# Side-chain changes in a nanobody against a MarR-family regulator

The target was a DNA-binding transcriptional regulator of the MarR family from Betaproteobacteria. Its binding site was largely helical, with a few loop residues, and combined hydrophobic side chains with polar and charged ones. The binder was a nanobody of 114 residues. None of the designs was made or assayed, so all structures and binding effects are computed predictions.

Target sequence: MNFLPTLKNLVLTYQSFEQYSAPHIKSMGLTMTQFDVIATLGNQPPMTCKDLGDKTLVTKGTLTGVLERLHDKGIIHRSVNQADARSQMIGLTKKGQQLFEKVFPEHLQHLEKAFGQLSKQDLNELTNALQKLRAVFINQ

Starting nanobody: QVQLQESGGGLVQAGGSLRLSCAASGSITNFYSMGWYRQAPGKQREFVAISTYTRTELAGSVKGRFTISRDNAKNTVYLQMNSLEPEDTAVYYCNVVHWLWEYWGQGTQVTVSA

The two are predicted to dock like this:
């Protein structure tokens, strides 16, 4: 037996998720990567760039550009990390937090319309299966 | 960075009531979801109740007997458990989620005697 159907469905599932999620986020004036950063920073104090990179789904090379664009829009601020001057703290501005409070609940409601078609058991089984699959790539 | 403190568990007779609390401390406030799961001896952990920004939901087995509520100012979620049955005996775990980050409490024992 081969693993190729598993690989196909992994890729197709993520593509389908993007096709569902991205147009809604775009209708709110954001890219998916901008939304992820805003959602990650919402309702909490500034964090280091390293912590932000670890918490988002945005790749390391993409994160710098996303932060520059959000900074230019007045959505995030950068400040000196007083504990380590070699790193910066990233947080939402007041404008950024207000944007988070508007777009985050709306997008989660949009996602709930899709994921709500699955039972709690279905979601649990899928989460466990995906964690198992991910582990073979991390630990190998 | 996020710590969850459950309280309110204990021993109660069938037909009785308990109120569980879970207070979240740390840097994150106003979590997207706060909820409760439980695990009885020899069984898998199961969903009990969830409160999100948009909805609340209870497992069918506890609907009408349990109520979930939250106090965002205190970063606390509550589970009011009424008409308790021996089948409700389990360790009850608090769960909170903000975007893609999930946190679990250590659990509180609820024991319902006949």
């Amino acid at each position: 037996m081969n693993f190729l159907p598993t690989l196909k469905n992994l890729v197709l599932t993520y593509q389908s998720f993007e096709q569902y999620s991205a147009p809604h986020i775009k209708s709110m004036g954001l890219t998916m990567t901008q939304f992820d950063v805003i959602a990650t920073l919402g309702n909490q104090p500034p964090m280091t760039c390293k912590d932000l990179g670890d918490k988002t789904l945005v790749t390391k090379g993409t994160l710098t550009g996303v932060l520059e664009r959000l900074h230019d829009k007045g959505i995030i601020h950068r400040s000196v990390n007083q504990a380590d001057a070699r790193s910066q703290m990233i947080g939402l501005t007041k404008k950024g937090q207000q944007l988070f409070e508007k777009v985050f609940p709306e997008h989660l409601q949009h996602l709930e319309k899709a994921f709500g078609q699955l039972s709690k058991q279905d979601l649990n089984e899928l989460t466990n299966a995906l964690q198992k699959l991910r582990a073979v790539f991390i630990n190998q | 960075q996020v710590q969850l403190q459950e309280s309110g568990g204990g021993l109660v007779q069938a037909g009785g009531s308990l109120r569980l609390s879970c207070a979240a401390s740390g840097s994150i406030t106003n979590f997207y979801s706060m909820g409760w799961y439980r695990q009885a001896p020899g069984k898998q952990r199961e969903f009990v109740a969830i409160s999100t920004y948009t909805r609340t939901e209870l497992a069918g087995s506890v609907k009408g007997r349990f109520t979930i509520s939250r106090d965002n100012a205190k970063n606390t979620v509550y589970l009011q458990m009424n008409s308790l049955e021996p089948e409700d005996t389990a360790v009850y775990y608090c769960n909170v989620v903000h975007w893609l980050w999930e946190y679990w409490g250590q659990g509180t024992q609820v024991t319902v005697s006949a």

Residues were numbered sequentially along each chain, without an antibody numbering scheme. Every change was to the nanobody, mostly in its binding loops CDR1, CDR2 and CDR3. Each variant was built from and compared with the reference, the best design up to that point.

## Isoleucine 28 to glutamine, threonine 29 to glutamine and tryptophan 99 to valine

This variant was predicted to be strongly deleterious. In CDR1, Ile28 had rested against target Gln44 and Thr29 had hydrogen-bonded to the backbone of target Asn43. In CDR3, Trp99 had lain among target Phe35, Ala39, Phe104 and Leu108 while bonding to Asp36. Valine could plausibly replace little of that, but no reliable complex was modelled, and the changes could not be separated.

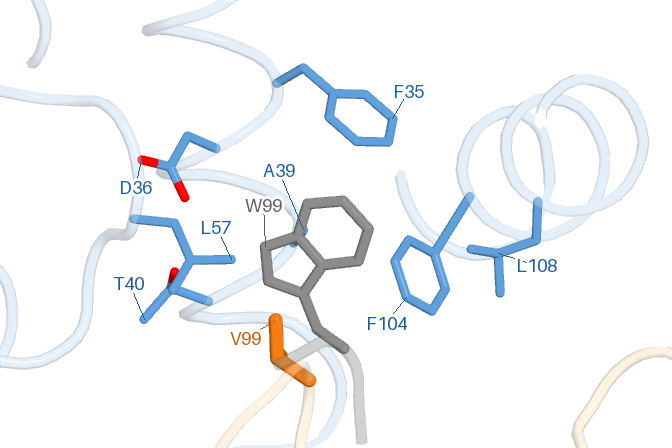
Tryptophan 99 to valine near target Phe35, Asp36 and Phe104, with the old side chain gray, the new one orange and target residues blue. Dashes in these pictures mark polar contacts in a single prediction; the text goes by what most predictions agree on, which may be fewer bonds.

## Isoleucine 28 to serine, glutamate 57 to aspartate and histidine 98 to glutamate

Much weaker binding was predicted, and the binding mode was uncertain. Besides the Ile28 contact, the changes put at risk a salt bridge from CDR2 Glu57 to target Lys120. CDR3 His98 had bonded to the backbone of target Gly42 and touched Phe100 and Phe104, surroundings probably ill suited to a carboxylate.

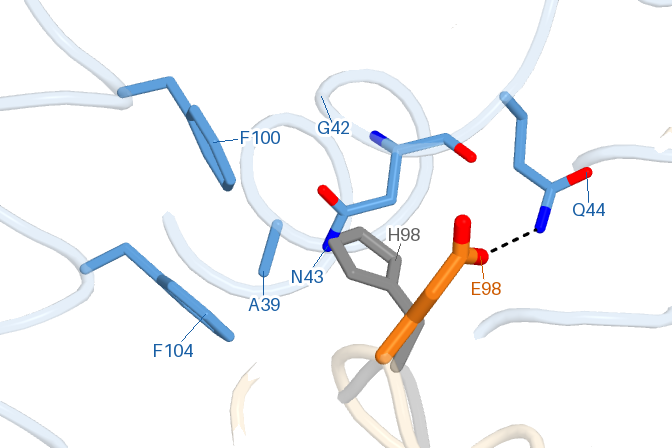
Histidine 98 to glutamate near target Gly42, Phe100 and Phe104.

## Serine 27 to aspartate, tyrosine 32 to glutamate and tyrosine 53 to phenylalanine

Together these changes were expected to hurt. Asp27 still met target Pro45. In CDR1, Glu32 stayed against target Phe104 and Leu108 but lost the tyrosine's hydrogen bond to Glu112, perhaps through charge repulsion. In CDR2, Phe53 left target Phe104 and Pro105, and Thr54 also lost its bond to Glu112. Binder Trp101 gained a contact with target Asp54.

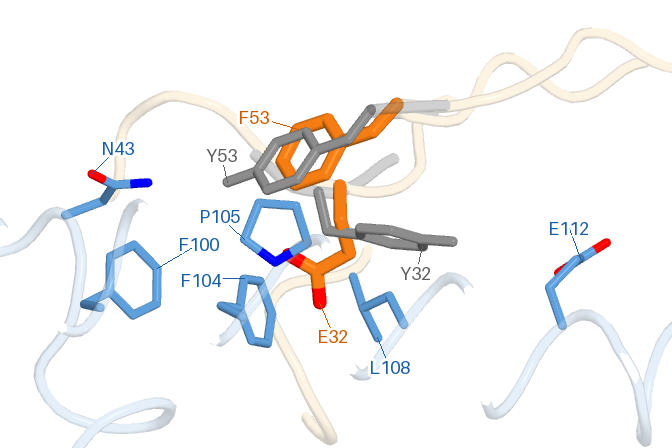
Tyrosine 32 to glutamate and tyrosine 53 to phenylalanine near target Phe104, Pro105 and Glu112.

## Tryptophan 99 to phenylalanine

This single change was predicted to be highly deleterious and gave no dependable model of the complex. Phenylalanine is smaller than tryptophan and has no side-chain donor for target Asp36, suggesting that an aromatic ring alone was insufficient.

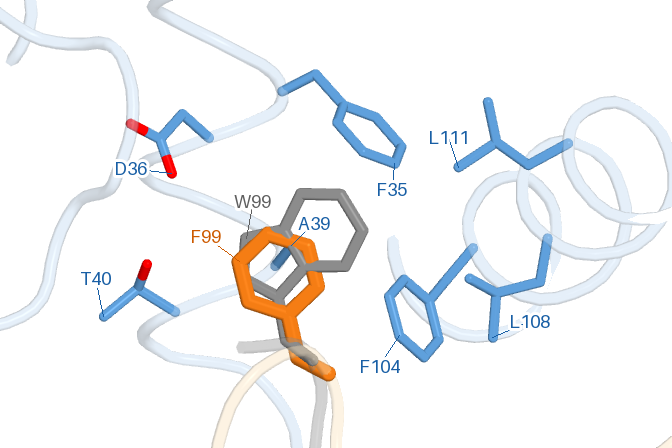
Tryptophan 99 to phenylalanine near target Phe35, Asp36 and Leu108.

## Tryptophan 101 to glutamine

The variant was predicted to bind more tightly and became the reference. Both side chains at this CDR3 position lay against target Lys55, so the contact itself did not explain the gain. A flexible, polar amide may have suited the lysine's surroundings better than a bulky indole.

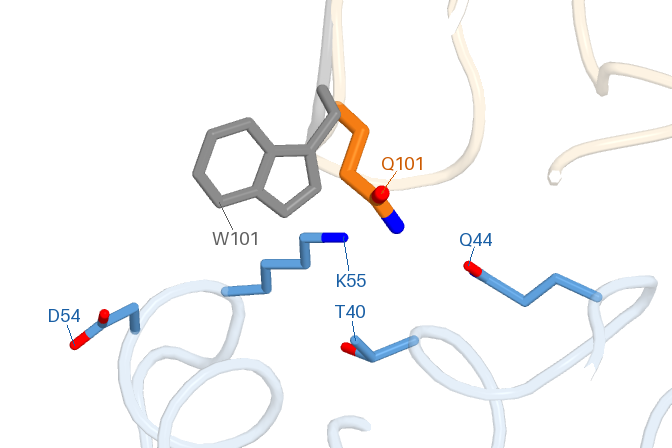
Tryptophan 101 to glutamine near target Asp54 and Lys55.

## Glutamine 101 to serine

Shortening this side chain was expected to hurt. Serine made no lasting contact, presumably because it could not reach target Lys55. Elsewhere, binder Glu57 lost its packing against target Lys120.

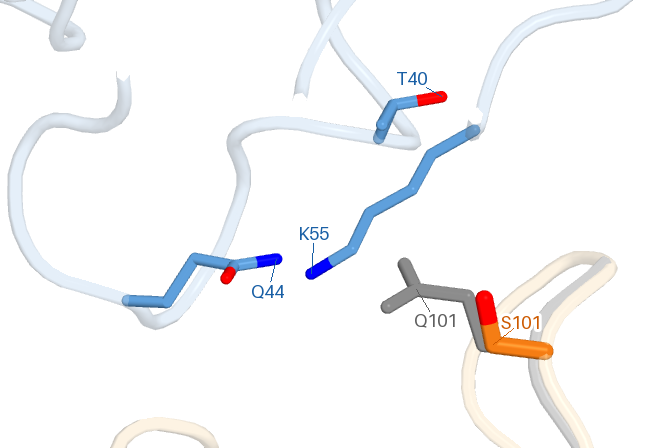
Glutamine 101 to serine near target Gln44 and Lys55.

## Histidine 98 to leucine and glutamine 101 to asparagine

The pair was predicted to be deleterious. In the reference, His98 bonded to the backbones of target Ala39 and Gly42 and touched Phe100 and Phe104; leucine, lacking polar side-chain atoms, met only Gln44. CDR1 also lost its Pro45 contact and the bonds from Thr29 to Asn43. Asn101 kept target Lys55 and added a bond to its backbone, making leucine the likelier cause.

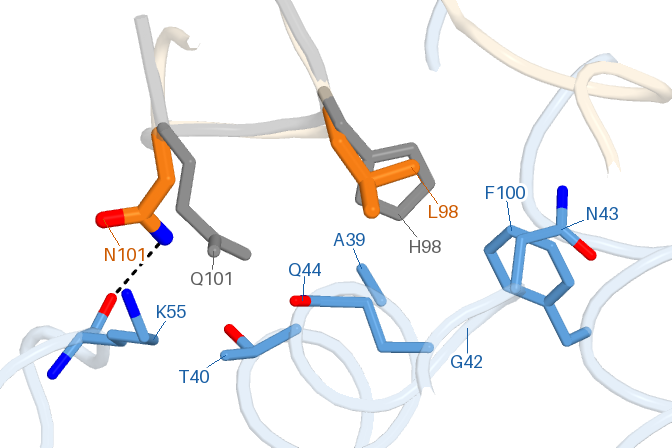
Histidine 98 to leucine and glutamine 101 to asparagine near target Ala39, Gly42 and Lys55.

## Histidine 98 to tyrosine and glutamine 101 to tryptophan

This variant was predicted to bind much more weakly. Tyr98 kept both backbone bonds but left target Phe100 and Phe104, and binder Tyr32 also lost Phe104. Trp101 still touched target Lys55. Its return reversed an earlier gain, but the size of the decline suggested that the longer tyrosine also fitted poorly.

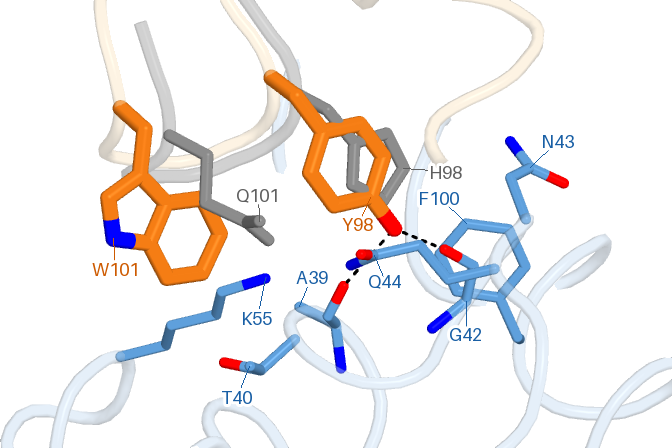
Histidine 98 to tyrosine and glutamine 101 to tryptophan near target Gly42, Lys55 and Phe100.

## Tyrosine 32 to glycine, tyrosine 53 to valine and glutamate 57 to glutamine

Weaker binding was predicted. Gly32 made no stable contact, Val53 only grazed target Leu108, and uncharged Gln57 gave up the salt bridge to target Lys120. CDR1 appeared to shift: Phe31 reached target Phe100 and Phe104, while Ser27 left Pro45 and replaced Thr29 in bonding to Asn43. These gains apparently did not offset the losses.

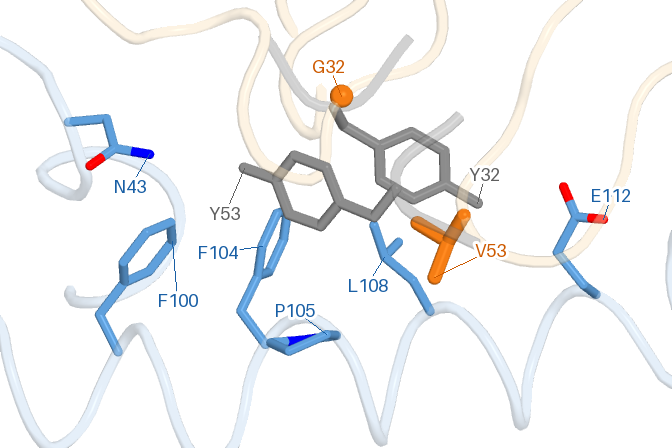
Tyrosine 53 to valine and tyrosine 32 to glycine near target Phe104, Pro105 and Leu108.

## Tryptophan 99 to tyrosine

The change was expected to hurt. Tyrosine kept the bond to target Asp36 and contacts with Phe35, Ala39 and Phe104, and added Thr40, but missed Leu108 and Leu111, both reached by the reference tryptophan. Its smaller penalty than phenylalanine's, albeit against a different reference, suggested that both the donor and the larger ring mattered.

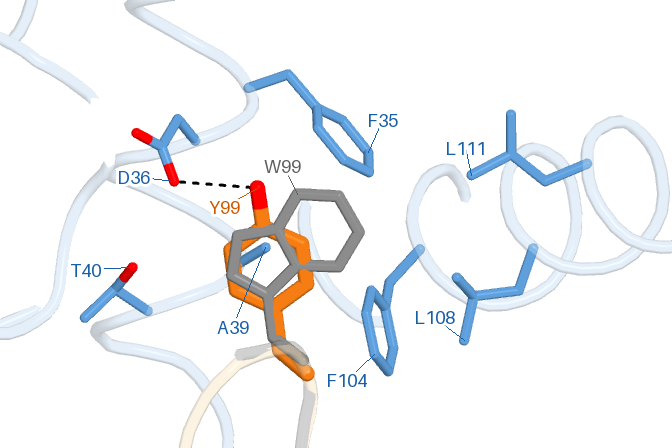
Tryptophan 99 to tyrosine near target Asp36, Leu108 and Leu111.

## Tyrosine 32 to tryptophan and tyrosine 53 to tryptophan

These changes were predicted to be beneficial, and both entered the reference. Trp32 retained target Phe104 and Leu108 and added Pro105, while Trp53 retained Phe104 and Pro105 and added Phe100. Binder Thr54 gained contact with target Gln109. Broader coverage of the hydrophobic surface probably outweighed losing the Tyr32 bond to Glu112 and the Glu57 packing against Lys120, though neither tryptophan was tried alone.

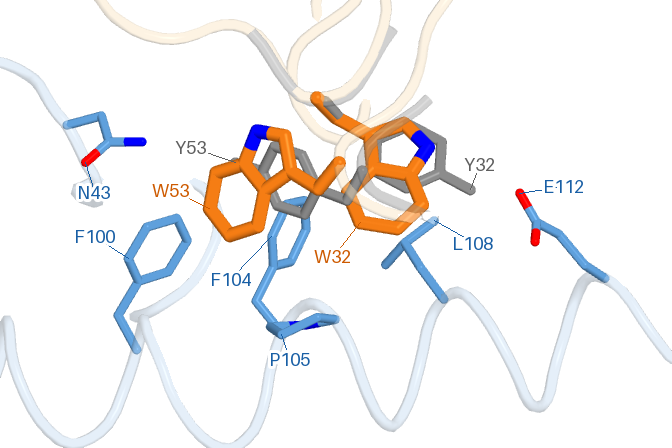
Tyrosines 32 and 53 to tryptophan near target Phe100, Phe104, Pro105 and Leu108.

## Asparagine 30 to arginine and leucine 58 to tyrosine

The variant was predicted to be roughly neutral and was not retained. CDR1 residue 30 bonded to target Asn43 through its own backbone, which arginine could do equally well. CDR2 residue 58 made no persistent contact in either form.

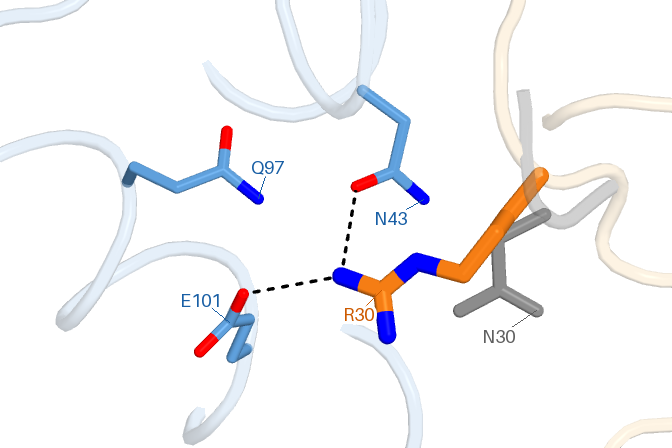
Asparagine 30 to arginine near target Asn43, Gln97 and Glu101.

## Serine 27 to lysine, threonine 29 to lysine and tryptophan 32 to proline

This combination was expected to hurt considerably. Lys27 stayed against target Pro45, but Lys29 only brushed Asn43 and Pro32 kept just Phe104. Binder Asn30, Thr54 and His98 lost their links to target Asn43, Gln109 and Phe104, respectively, although Gln101 gained a bond to the Lys55 backbone. Proline's constrained backbone may have helped distort CDR1.

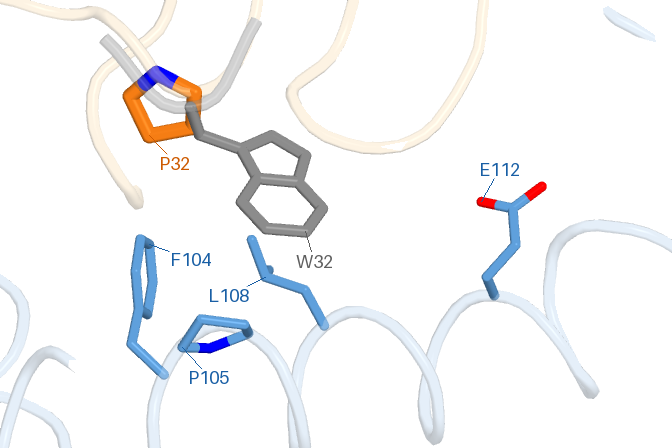
Tryptophan 32 to proline near target Phe104, Pro105 and Leu108.

## Isoleucine 28 to glutamine, threonine 29 to leucine and tryptophan 99 to tyrosine

The predicted effect was strongly deleterious. Gln28 lay against target Asn43 instead of Gln44, Leu29 lost its bonds to Asn43, and Tyr99 kept Asp36 but missed Phe35, Leu108 and Leu111. Binder Ser27, Trp32 and Thr54 each lost a contact too. Tyr99 alone had cost less, so the CDR1 changes probably added to the penalty.

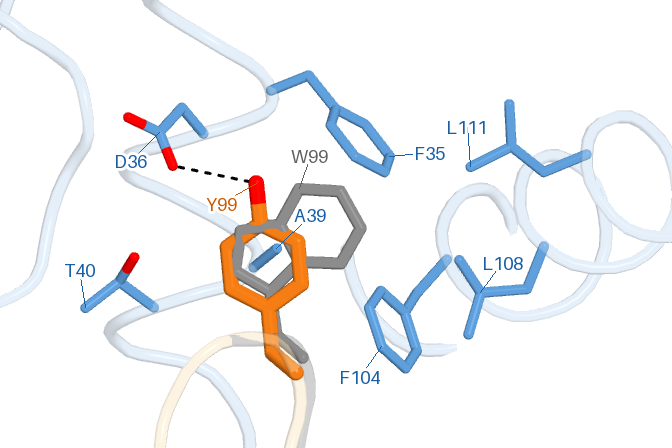
Tryptophan 99 to tyrosine near target Asp36, Thr40 and Phe104.

## Asparagine 30 to arginine, threonine 54 to valine and valine 97 to alanine

The variant was expected to help and became the reference, with all three changes. Arg30 preserved the backbone bond to target Asn43, Val54 touched target Gln109 as threonine had, and CDR3 residue 97 remained without stable contact. These unchanged contacts left the gain unexplained, and no single change could be credited.

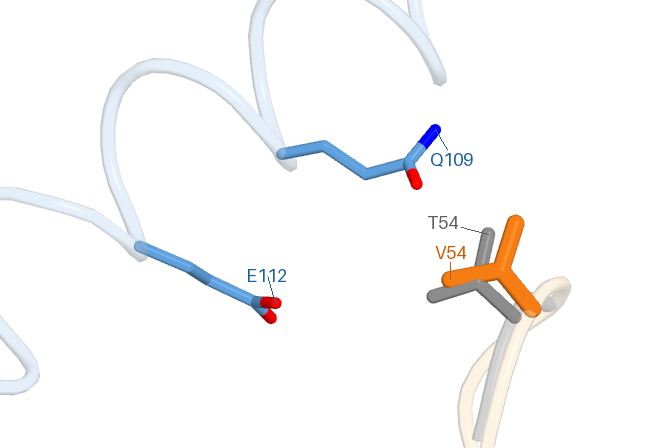
Threonine 54 to valine near target Gln109 and Glu112.

## Threonine 29 to isoleucine

Far weaker binding was predicted. Thr29 had made two kinds of hydrogen bond to the backbone of target Asn43, one through its own backbone, whereas isoleucine made no lasting contact. Both residues are β-branched, so the missing hydroxyl or the added bulk was probably responsible.

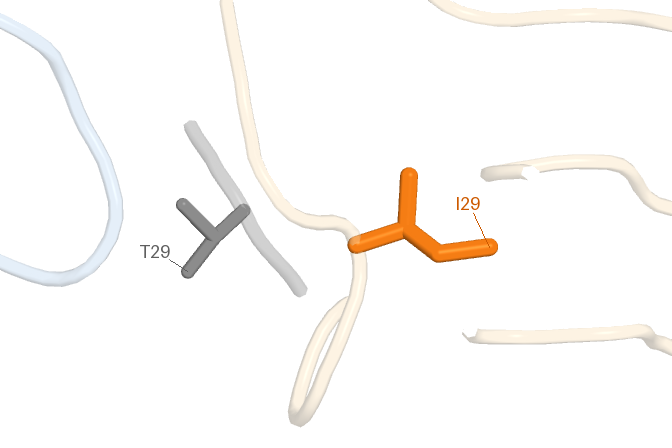
Threonine 29 to isoleucine, with the old binder laid onto the new pose and no target residue close enough to draw.

## The final design and the target's preferences

The best design carried Arg30, Trp32, Trp53, Val54, Ala97 and Gln101. It was predicted to bind far more tightly than the starting nanobody, with a confidently modelled interface.

Final nanobody: QVQLQESGGGLVQAGGSLRLSCAASGSITRFWSMGWYRQAPGKQREFVAISTWVRTELAGSVKGRFTISRDNAKNTVYLQMNSLEPEDTAVYYCNVAHWLQEYWGQGTQVTVSA

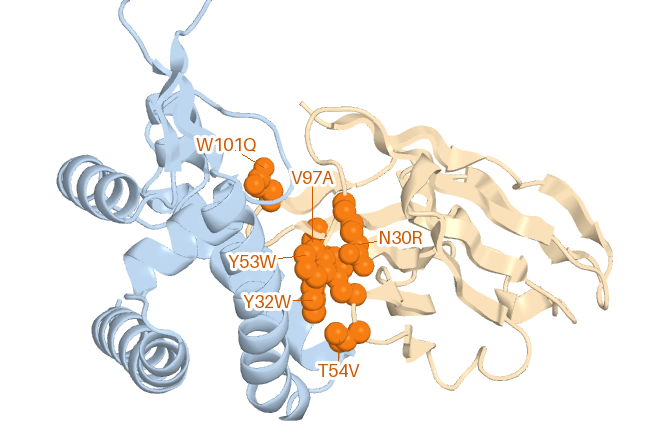
The final complex, with the target pale blue, the binder pale orange and side chains that differ from the start as orange spheres.

The predictions favored large aromatic side chains against the target's hydrophobic helical surface. Binder Trp99 covered Phe35, Ala39, Phe104, Leu108 and Leu111 while bonding to Asp36, and Trp32 and Trp53 together spanned Phe100, Phe104, Pro105 and Leu108.

Around that core, they favored binder Thr29 against the Asn43 backbone, His98 for combining backbone bonds with aromatic packing, and a polar residue at 101 long enough to reach target Lys55. The final model also paired binder Arg55 with target Glu112 and binder Glu57 with target Lys120, though neither salt bridge was examined in isolation.

The clearest changes to avoid were smaller rings at binder position 99, isoleucine at 29, and serine or tryptophan at 101. Replacing His98, or putting acidic or small residues at 32, was also disfavored, but only on the evidence of combined changes.